Engineer: The target is a UPAR/Ly6 domain-containing protein from Muroidea.

Target sequence: MGLGNLPTLLQLSLCRVHALTCFKCARLNSERICEKEESCCKANPGEKCASLLVLEGGKVKFGVQRCANICFNGIVKNGNKTMKMNCCNDKSYCNSL

Starting antibody Fv, with heavy (HC) and light (LC) chains each numbered sequentially: VH: QVQLVQSGAEVKKPGSSVKVSCKASGGTDKYYLVSWVRQAPGQGLEYLGWIIPVFDFDKYNEKFKGRVTITADKSTSTAYMELSSLRSEDTAVYYCARYDFLDTPKEGGSYWGQGTMVTVSS VL: DVVMTQSPLSLPVTLGQPASISCRSSQSLVDSDGDAYLYWFQQRPGQSPRRLIYKVSNRDSGVPDRFSGSGSGTDFTLKISRVEAEDVGVYYCMQFSHEPMTFGQGTKLEIK

In silico complex, binder last:
Amino acid sequence: MGLGNLPTLLQLSLCRVHALTCFKCARLNSERICEKEESCCKANPGEKCASLLVLEGGKVKFGVQRCANICFNGIVKNGNKTMKMNCCNDKSYCNSL
Amino acid sequence: QVQLVQSGAEVKKPGSSVKVSCKASGGTDKYYLVSWVRQAPGQGLEYLGWIIPVFDFDKYNEKFKGRVTITADKSTSTAYMELSSLRSEDTAVYYCARYDFLDTPKEGGSYWGQGTMVTVSS
Amino acid sequence: DVVMTQSPLSLPVTLGQPASISCRSSQSLVDSDGDAYLYWFQQRPGQSPRRLIYKVSNRDSGVPDRFSGSGSGTDFTLKISRVEAEDVGVYYCMQFSHEPMTFGQGTKLEIK
Repeated sequence: MGLGNLPTLLQLSLCRVHALTCFKCARLNSERICEKEESCCKANPGEKCASLLVLEGGKVKFGVQRCANICFNGIVKNGNKTMKMNCCNDKSYCNSL
Repeated sequence: QVQLVQSGAEVKKPGSSVKVSCKASGGTDKYYLVSWVRQAPGQGLEYLGWIIPVFDFDKYNEKFKGRVTITADKSTSTAYMELSSLRSEDTAVYYCARYDFLDTPKEGGSYWGQGTMVTVSS
Repeated sequence: DVVMTQSPLSLPVTLGQPASISCRSSQSLVDSDGDAYLYWFQQRPGQSPRRLIYKVSNRDSGVPDRFSGSGSGTDFTLKISRVEAEDVGVYYCMQFSHEPMTFGQGTKLEIK
């Protein structure tokens, strides 16, 4: 994942008190930088970290990161559009993009 | 919270097409899947296909490939299922079902329309 | 396609007695994240299906606590601890761990 989704030091300190903590971003841009609601979320027991990436023509259009009670791993394609959804719970912040 | 209202019952002749609408009210999420499921008289549930309107992604059960088209009009919050080349065995109640899967932290809601009876007879 | 097999297909029950419905899948429903996307639906006579249980064991909002789900891998169970008259209907399991989503045949619960 590189540089595009680093929460502020303050956000990290507020969120690290829990067993599983995930990135939260309402909108990642085409450079994978968070433009809206950058923070973190604490996952309740049984929840996972989720990431969603939408591509068009092989290029990232936007992404979303959040805690999720339901998500599925997979790639869905239709024409030149691709949706990639990943779910993980192996470590905090595993939903980087 | 979300309510799905389907178009009314239809009687069709073999070889024709039917298009069933499914209008949502009360929902605020953009991240949802609408699936179409049918139930022949006295039978169980059978999946036809789905659409994720915000991504304009659709998929169909291969059993119905070539006869089913699923579309959505985001401006009216309405999904459509069209089944062509109708046969008598297509007589069934057709349901739309919506699953909200992202953009909210609580478990995604599951909502069903009231069903649309489609009768195919000569 | 993943085949979902329900047992029994017909389940007559005396009011107030427990009921148990089995659902078996032809493939494991456990995803790489450790969850199984196994759902239970109720269809009362003349009504649309209604989700009761999501992801094996979680009750949907408004579902009475006499309904519970359990299981793992390929074997899943819906239990009703004390059957009430309003529980009459057909119960379906459904999986969405694998495309396409598939339903069990249904179990018709009746009061005898």

Analyst: All structures and outcomes here are computed predictions, with no binding measurements behind them.

Engineer: What does HC Phe101→Trp/LC Tyr54→Asn do?

Analyst: The starting design has no reliable placement on the target, so neither original residue has known contacts. Predicted binding is essentially unchanged. The variant cannot be placed either, and the start remains the baseline.

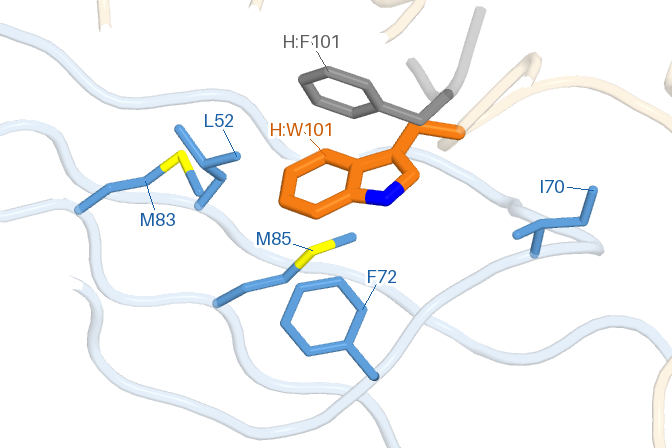
HC Phe101→Trp with target Leu52, Phe72 and Met85, the old side chain in gray, the new in orange and target residues in blue. Throughout, dashed lines are the polar contacts of just the one model drawn; only those that persist from model to model count as bonds in the text.

Engineer: And HC Pro105→Gly/LC Asp31→Tyr?

Analyst: These sit in CDR-H3 and CDR-L1, again without assignable partners. The variant is predicted to bind about as before. Its position stays uncertain, and neither mutation is kept.

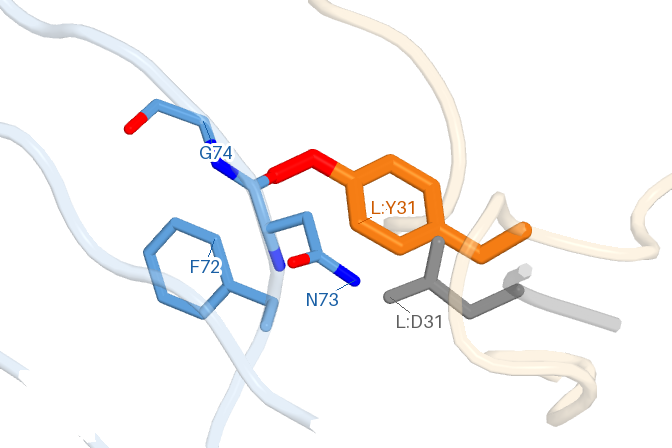
LC Asp31→Tyr with target Phe72, Asn73 and Gly74.

Engineer: What about HC Asp103→Ala/LC Asp33→Val?

Analyst: Both aspartates lie in those same loops, their contacts undefined. The pair is predicted to improve binding and becomes the baseline. A definite pose emerges: HC Ala103 forms backbone-to-backbone hydrogen bonds with target Asn69 and Ile70, while LC Val33 rests against target Lys48. Removing charges that are costly to bury may let the loops approach, though either mutation could be responsible.

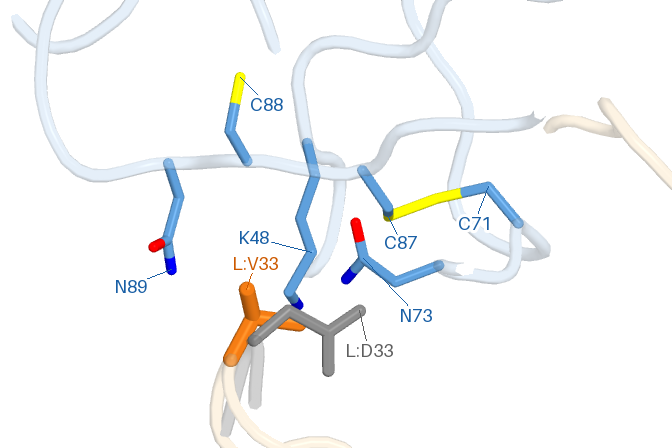
LC Asp33→Val with target Lys48, Cys87, Cys88 and Asn89.

Engineer: How does HC Phe57→Tyr/HC Leu102→Tyr fare?

Analyst: HC Phe57, in CDR-H2, lies against target Val76, Lys77 and Asn78. HC Leu102, in CDR-H3, touches target Leu52, Arg66 and Met85, and its backbone hydrogen-bonds to target Arg66 and Ile70. Predicted binding is far weaker, so the baseline stays. No dependable pose remains, perhaps because one or both sites cannot accommodate a larger, more polar side chain.

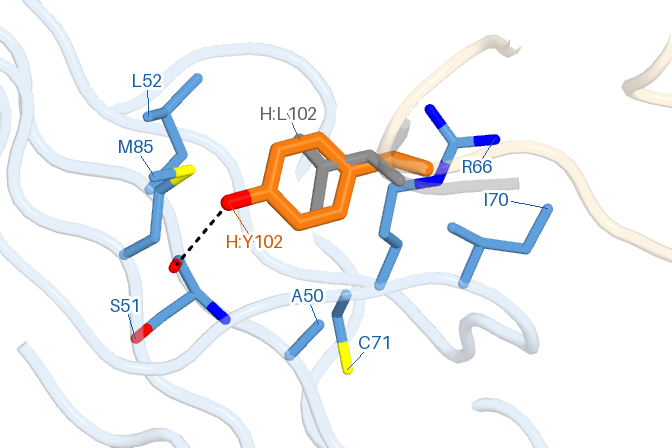
HC Leu102→Tyr with target Leu52, Arg66, Ile70 and Met85.

Engineer: What happens with HC Asp58→Glu/HC Gly108→Val?

Analyst: HC Asp58, in CDR-H2, only grazes target Asn78, and HC Gly108, in CDR-H3, has no consistent partner. This is a far better predicted binder and the new baseline. HC Glu58 hydrogen-bonds to target Asn78 and forms a salt bridge with target Lys81, while HC Val108 meets target Ile70. Neighboring CDR-H2 residues gain contacts, although HC Asp29 loses its bridge to target Arg66. The longer acid and the added nonpolar surface may both contribute.

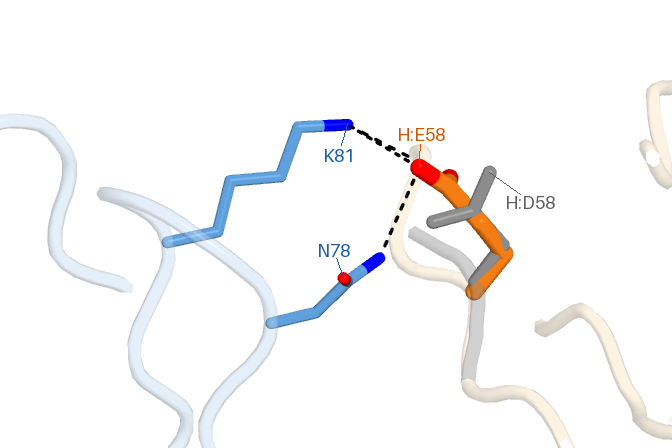
HC Asp58→Glu with target Asn78 and Lys81, the old binder overlaid on the new pose.

Engineer: And HC Trp50→Val/HC Ala103→Val?

Analyst: HC Trp50, in CDR-H2, touches target Val76, and HC Ala103 leans on target Ile70 alongside its backbone bonds. The change is computed to be strongly unfavorable and is dropped. HC Val50 makes no lasting contact, and HC Val103 still touches target Ile70 but loses the hydrogen bond to it. Valine may be too short for the first site or too branched for the second.

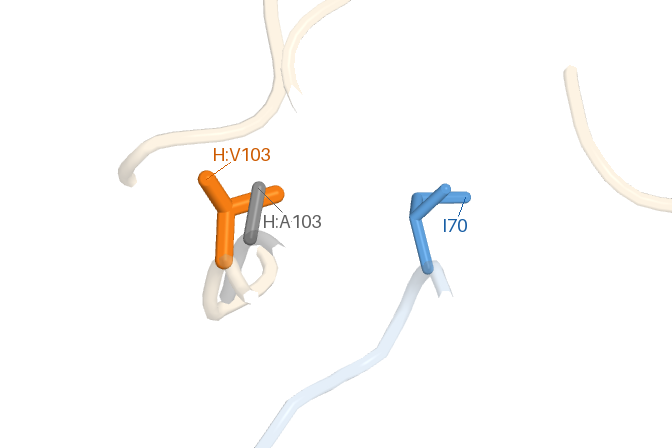
HC Ala103→Val with target Ile70.

Engineer: What about HC Lys30→Phe/HC Ile52→Gln?

Analyst: HC Lys30, in CDR-H1, has no regular partner, while HC Ile52, in CDR-H2, touches target Met83. Predicted binding holds about level, and the baseline stands. HC Phe30 takes over target Val64 and Arg66 from HC Tyr31, HC Gln52 disengages, and HC Trp50 loses target Val76. Gains and losses may cancel.

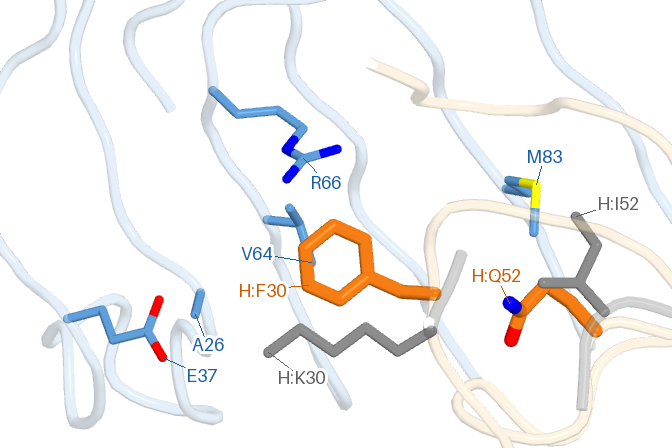
HC Lys30→Phe/HC Ile52→Gln with target Val64, Arg66 and Met83.

Engineer: How about HC Asp100→Gly/HC Thr104→Leu?

Analyst: Within CDR-H3, HC Asp100 brushes target Ile70 and HC Thr104 sits against target Glu47. The variant is predicted to bind better, and both mutations carry forward. HC Gly100 remains a marginal contact, whereas HC Leu104 settles against target Arg66 and Cys67. Leucine may suit the arginine's hydrocarbon stem, or glycine may help by removing a charge and relaxing the loop.

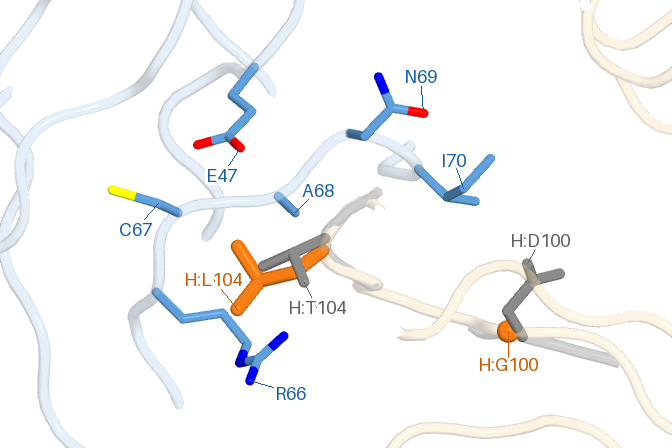
HC Asp100→Gly/HC Thr104→Leu with target Glu47, Arg66, Cys67 and Ile70.

Engineer: What does HC Trp50→Leu/HC Glu107→Lys do?

Analyst: HC Trp50 now covers target Val76 and Met83, and HC Glu107, in CDR-H3, forms a salt bridge with target Arg66. This is a much poorer predicted binder and is set aside. Neither replacement keeps hold of the target. Losing the broad ring, putting a positive charge near the arginine, or both could explain it.

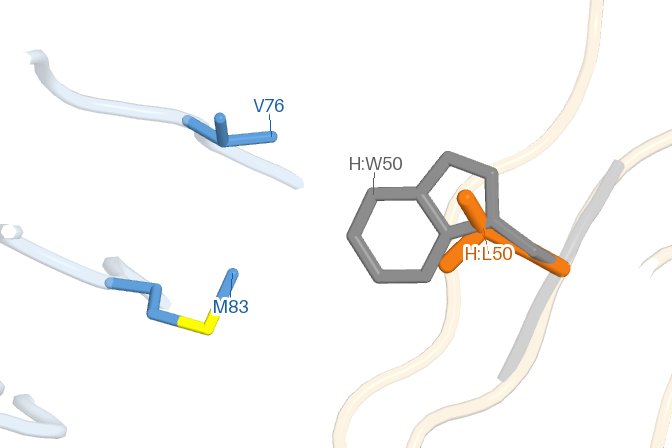
HC Trp50→Leu with target Val76 and Met83.

Engineer: And HC Glu58→Asp/HC Ala103→Gly?

Analyst: HC Glu58 engages target Asn78 and Lys81, and HC Ala103 engages target Asn69 and Ile70. The pair is predicted to impair binding and is not kept. The hydrogen bonds survive, but HC Asp58 lacks the salt bridge and HC Gly103 lacks the nonpolar contact with target Ile70. Each side chain may be one carbon too short.

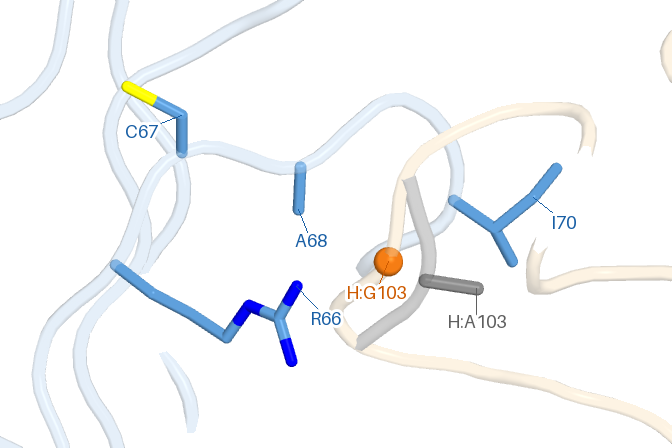
HC Ala103→Gly with target Arg66, Cys67, Ala68 and Ile70.

Engineer: What comes of HC Phe101→Met/LC Tyr54→Met?

Analyst: HC Phe101 nestles among target Leu52, Phe72 and Met85, while framework residue LC Tyr54 touches target Ile70. Predicted binding is weaker, leaving the baseline in place. HC Met101 loses target Leu52, and LC Met54 only skims target Asn69 and Ile70. Despite contacts gained elsewhere, flexible methionine probably fills the hydrophobic patch at HC 101 less well than a ring, though that mutation is not isolated.

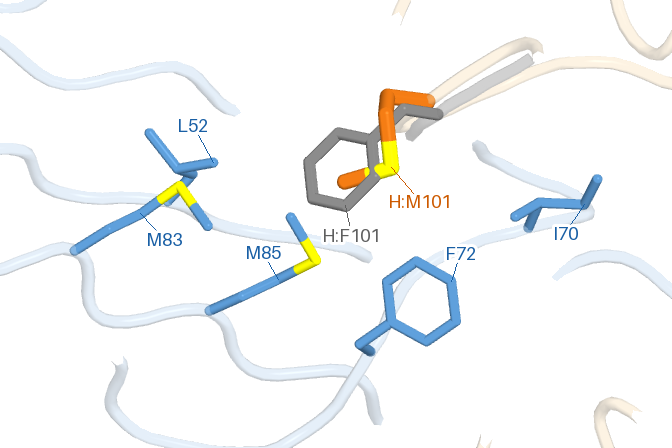
HC Phe101→Met with target Leu52, Phe72 and Met85.

Engineer: What about HC Phe57→Tyr/LC Lys55→Arg?

Analyst: HC Phe57 contacts target Val76, Lys77, Lys81, Thr82 and Met83. LC Lys55, in CDR-L2, touches target Ile70 and hydrogen-bonds to the target Asn69 backbone, near the like charge of target Lys48. The variant is predicted to bind far worse and is discarded. It has no trustworthy pose. Both variants with HC Tyr57 end this way, which casts suspicion on the added hydroxyl, although each carries another mutation.

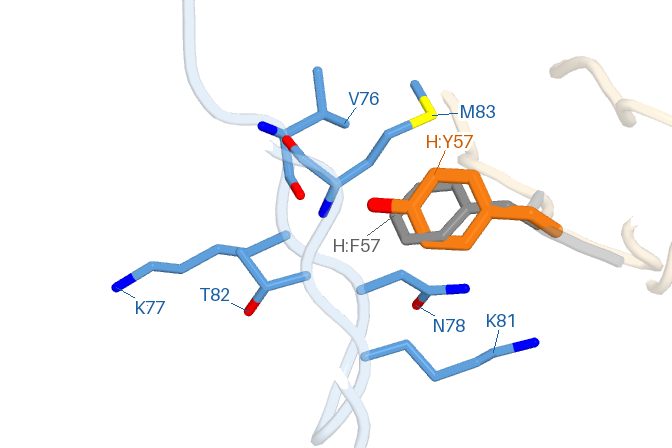
HC Phe57→Tyr with target Val76, Lys81 and Met83, the variant overlaid on the earlier design's pose.

Engineer: How does HC Ile52→Val/LC Tyr54→Pro compare?

Analyst: The original residues touch target Met83 and Ile70, respectively. The change is computed to be roughly neutral, so the baseline stays. Both contacts disappear, along with some others, suggesting that neither side chain is essential.

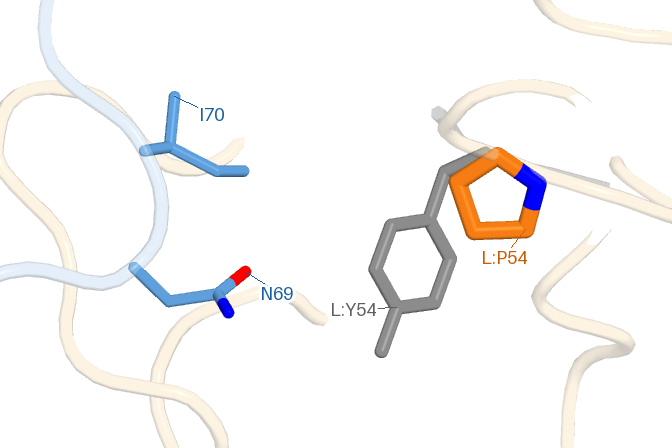
LC Tyr54→Pro with target Asn69 and Ile70.

Engineer: And HC Asp56→Gln/HC Glu58→Lys?

Analyst: The HC Asp56 backbone, in CDR-H2, hydrogen-bonds to target Lys81, the salt-bridge partner of HC Glu58. These mutations are computed to be unfavorable and are dropped. HC Gln56 hardly reaches that lysine, and HC Lys58 keeps only the backbone bond to target Asn78. Replacing an attractive charge with a repelling one probably contributes.

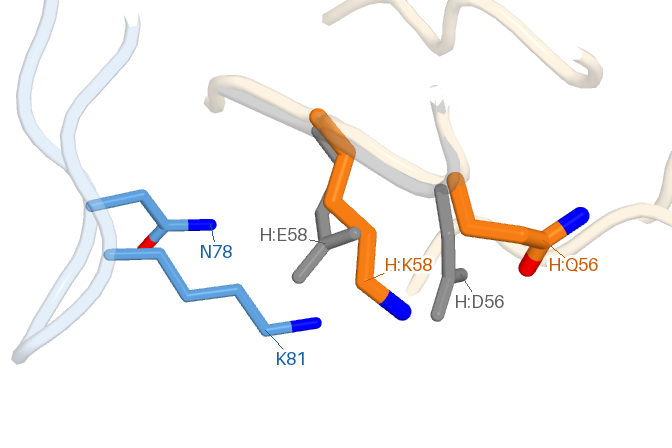
HC Asp56→Gln/HC Glu58→Lys with target Asn78 and Lys81.

Engineer: What happens with HC Leu104→Thr/LC Phe96→Trp?

Analyst: HC Leu104 lies against target Arg66 and Cys67, while LC Phe96, in CDR-L3, just reaches target Phe72. Predicted binding is about the same, and the baseline is retained. HC Thr104 makes only glancing contacts, but LC Trp96 rests against target Phe72. The larger ring may offset the loss, or the leucine may matter little.

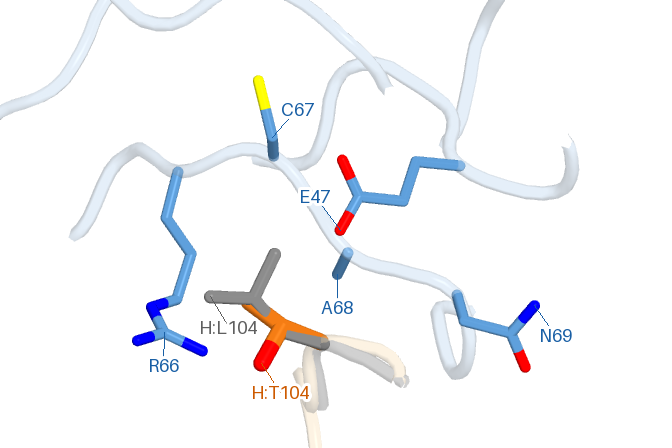
HC Leu104→Thr with target Glu47, Arg66 and Cys67.

Engineer: What about HC Tyr31→Phe/HC Glu58→Ile?

Analyst: HC Tyr31, in CDR-H1, touches target Val64 and Arg66, and HC Glu58 bonds with target Asn78 and Lys81. The result is a poorer predicted binder, which is not kept. HC Phe31 preserves the ring's contacts, but HC Ile58 retains only its backbone bond. The missing glutamate is the likelier cause, even though HC Asp56 picks up a salt bridge to target Lys81.

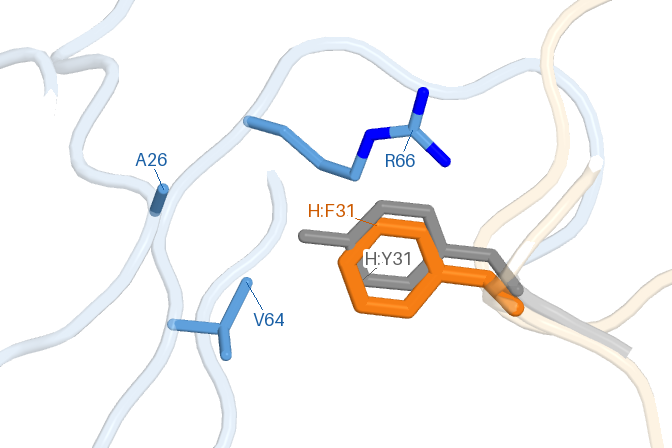
HC Tyr31→Phe with target Ala26, Val64 and Arg66.

Engineer: Which design ranks best overall?

Analyst: The one carrying HC Asp58→Glu/HC Asp100→Gly/HC Asp103→Ala/HC Thr104→Leu/HC Gly108→Val/LC Asp33→Val. It is predicted to bind far better than the start, with a confidently modelled interface.

Its sequence: VH: QVQLVQSGAEVKKPGSSVKVSCKASGGTDKYYLVSWVRQAPGQGLEYLGWIIPVFDFEKYNEKFKGRVTITADKSTSTAYMELSSLRSEDTAVYYCARYGFLALPKEVGSYWGQGTMVTVSS VL: DVVMTQSPLSLPVTLGQPASISCRSSQSLVDSVGDAYLYWFQQRPGQSPRRLIYKVSNRDSGVPDRFSGSGSGTDFTLKISRVEAEDVGVYYCMQFSHEPMTFGQGTKLEIK

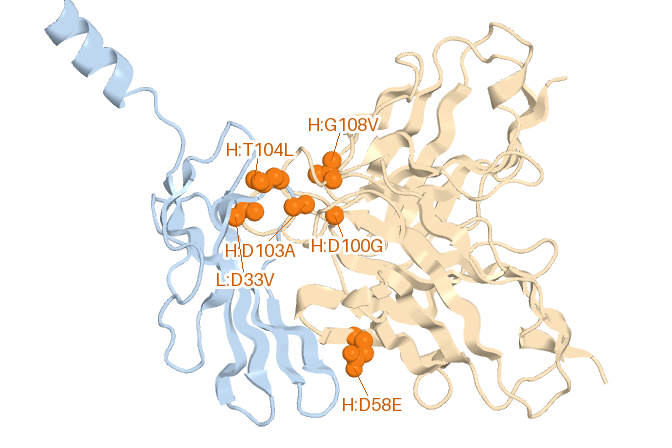
The whole final complex, with the target pale blue, the binder pale orange and side chains that differ from the start as orange spheres.

Engineer: What does this target want from a binder?

Analyst: The mutations come in pairs, so individual preferences are inferences. The predictions favor a hydrophobic core built from CDR-H2 and CDR-H3: HC Trp50 and HC Phe57 over target Val76 and Met83, with HC Phe101 and HC Leu102 around target Leu52. They favor a small alanine at HC 103, where the backbone pairs with target Asn69 and Ile70, and nonpolar side chains at HC 108 and LC 33. Acids suit the target's positive charges, with HC Glu58 reaching target Lys81 and HC Glu107 meeting target Arg66. HC 52 and LC 54 appear more tolerant.

The predictions argue against tyrosine at HC 57 or 102, giving up the rings at HC 50 or 101, replacing HC Ala103 with glycine, valine or aspartate, reversing the charge at HC 107, and shortening, neutralizing or reversing the acid at HC 58.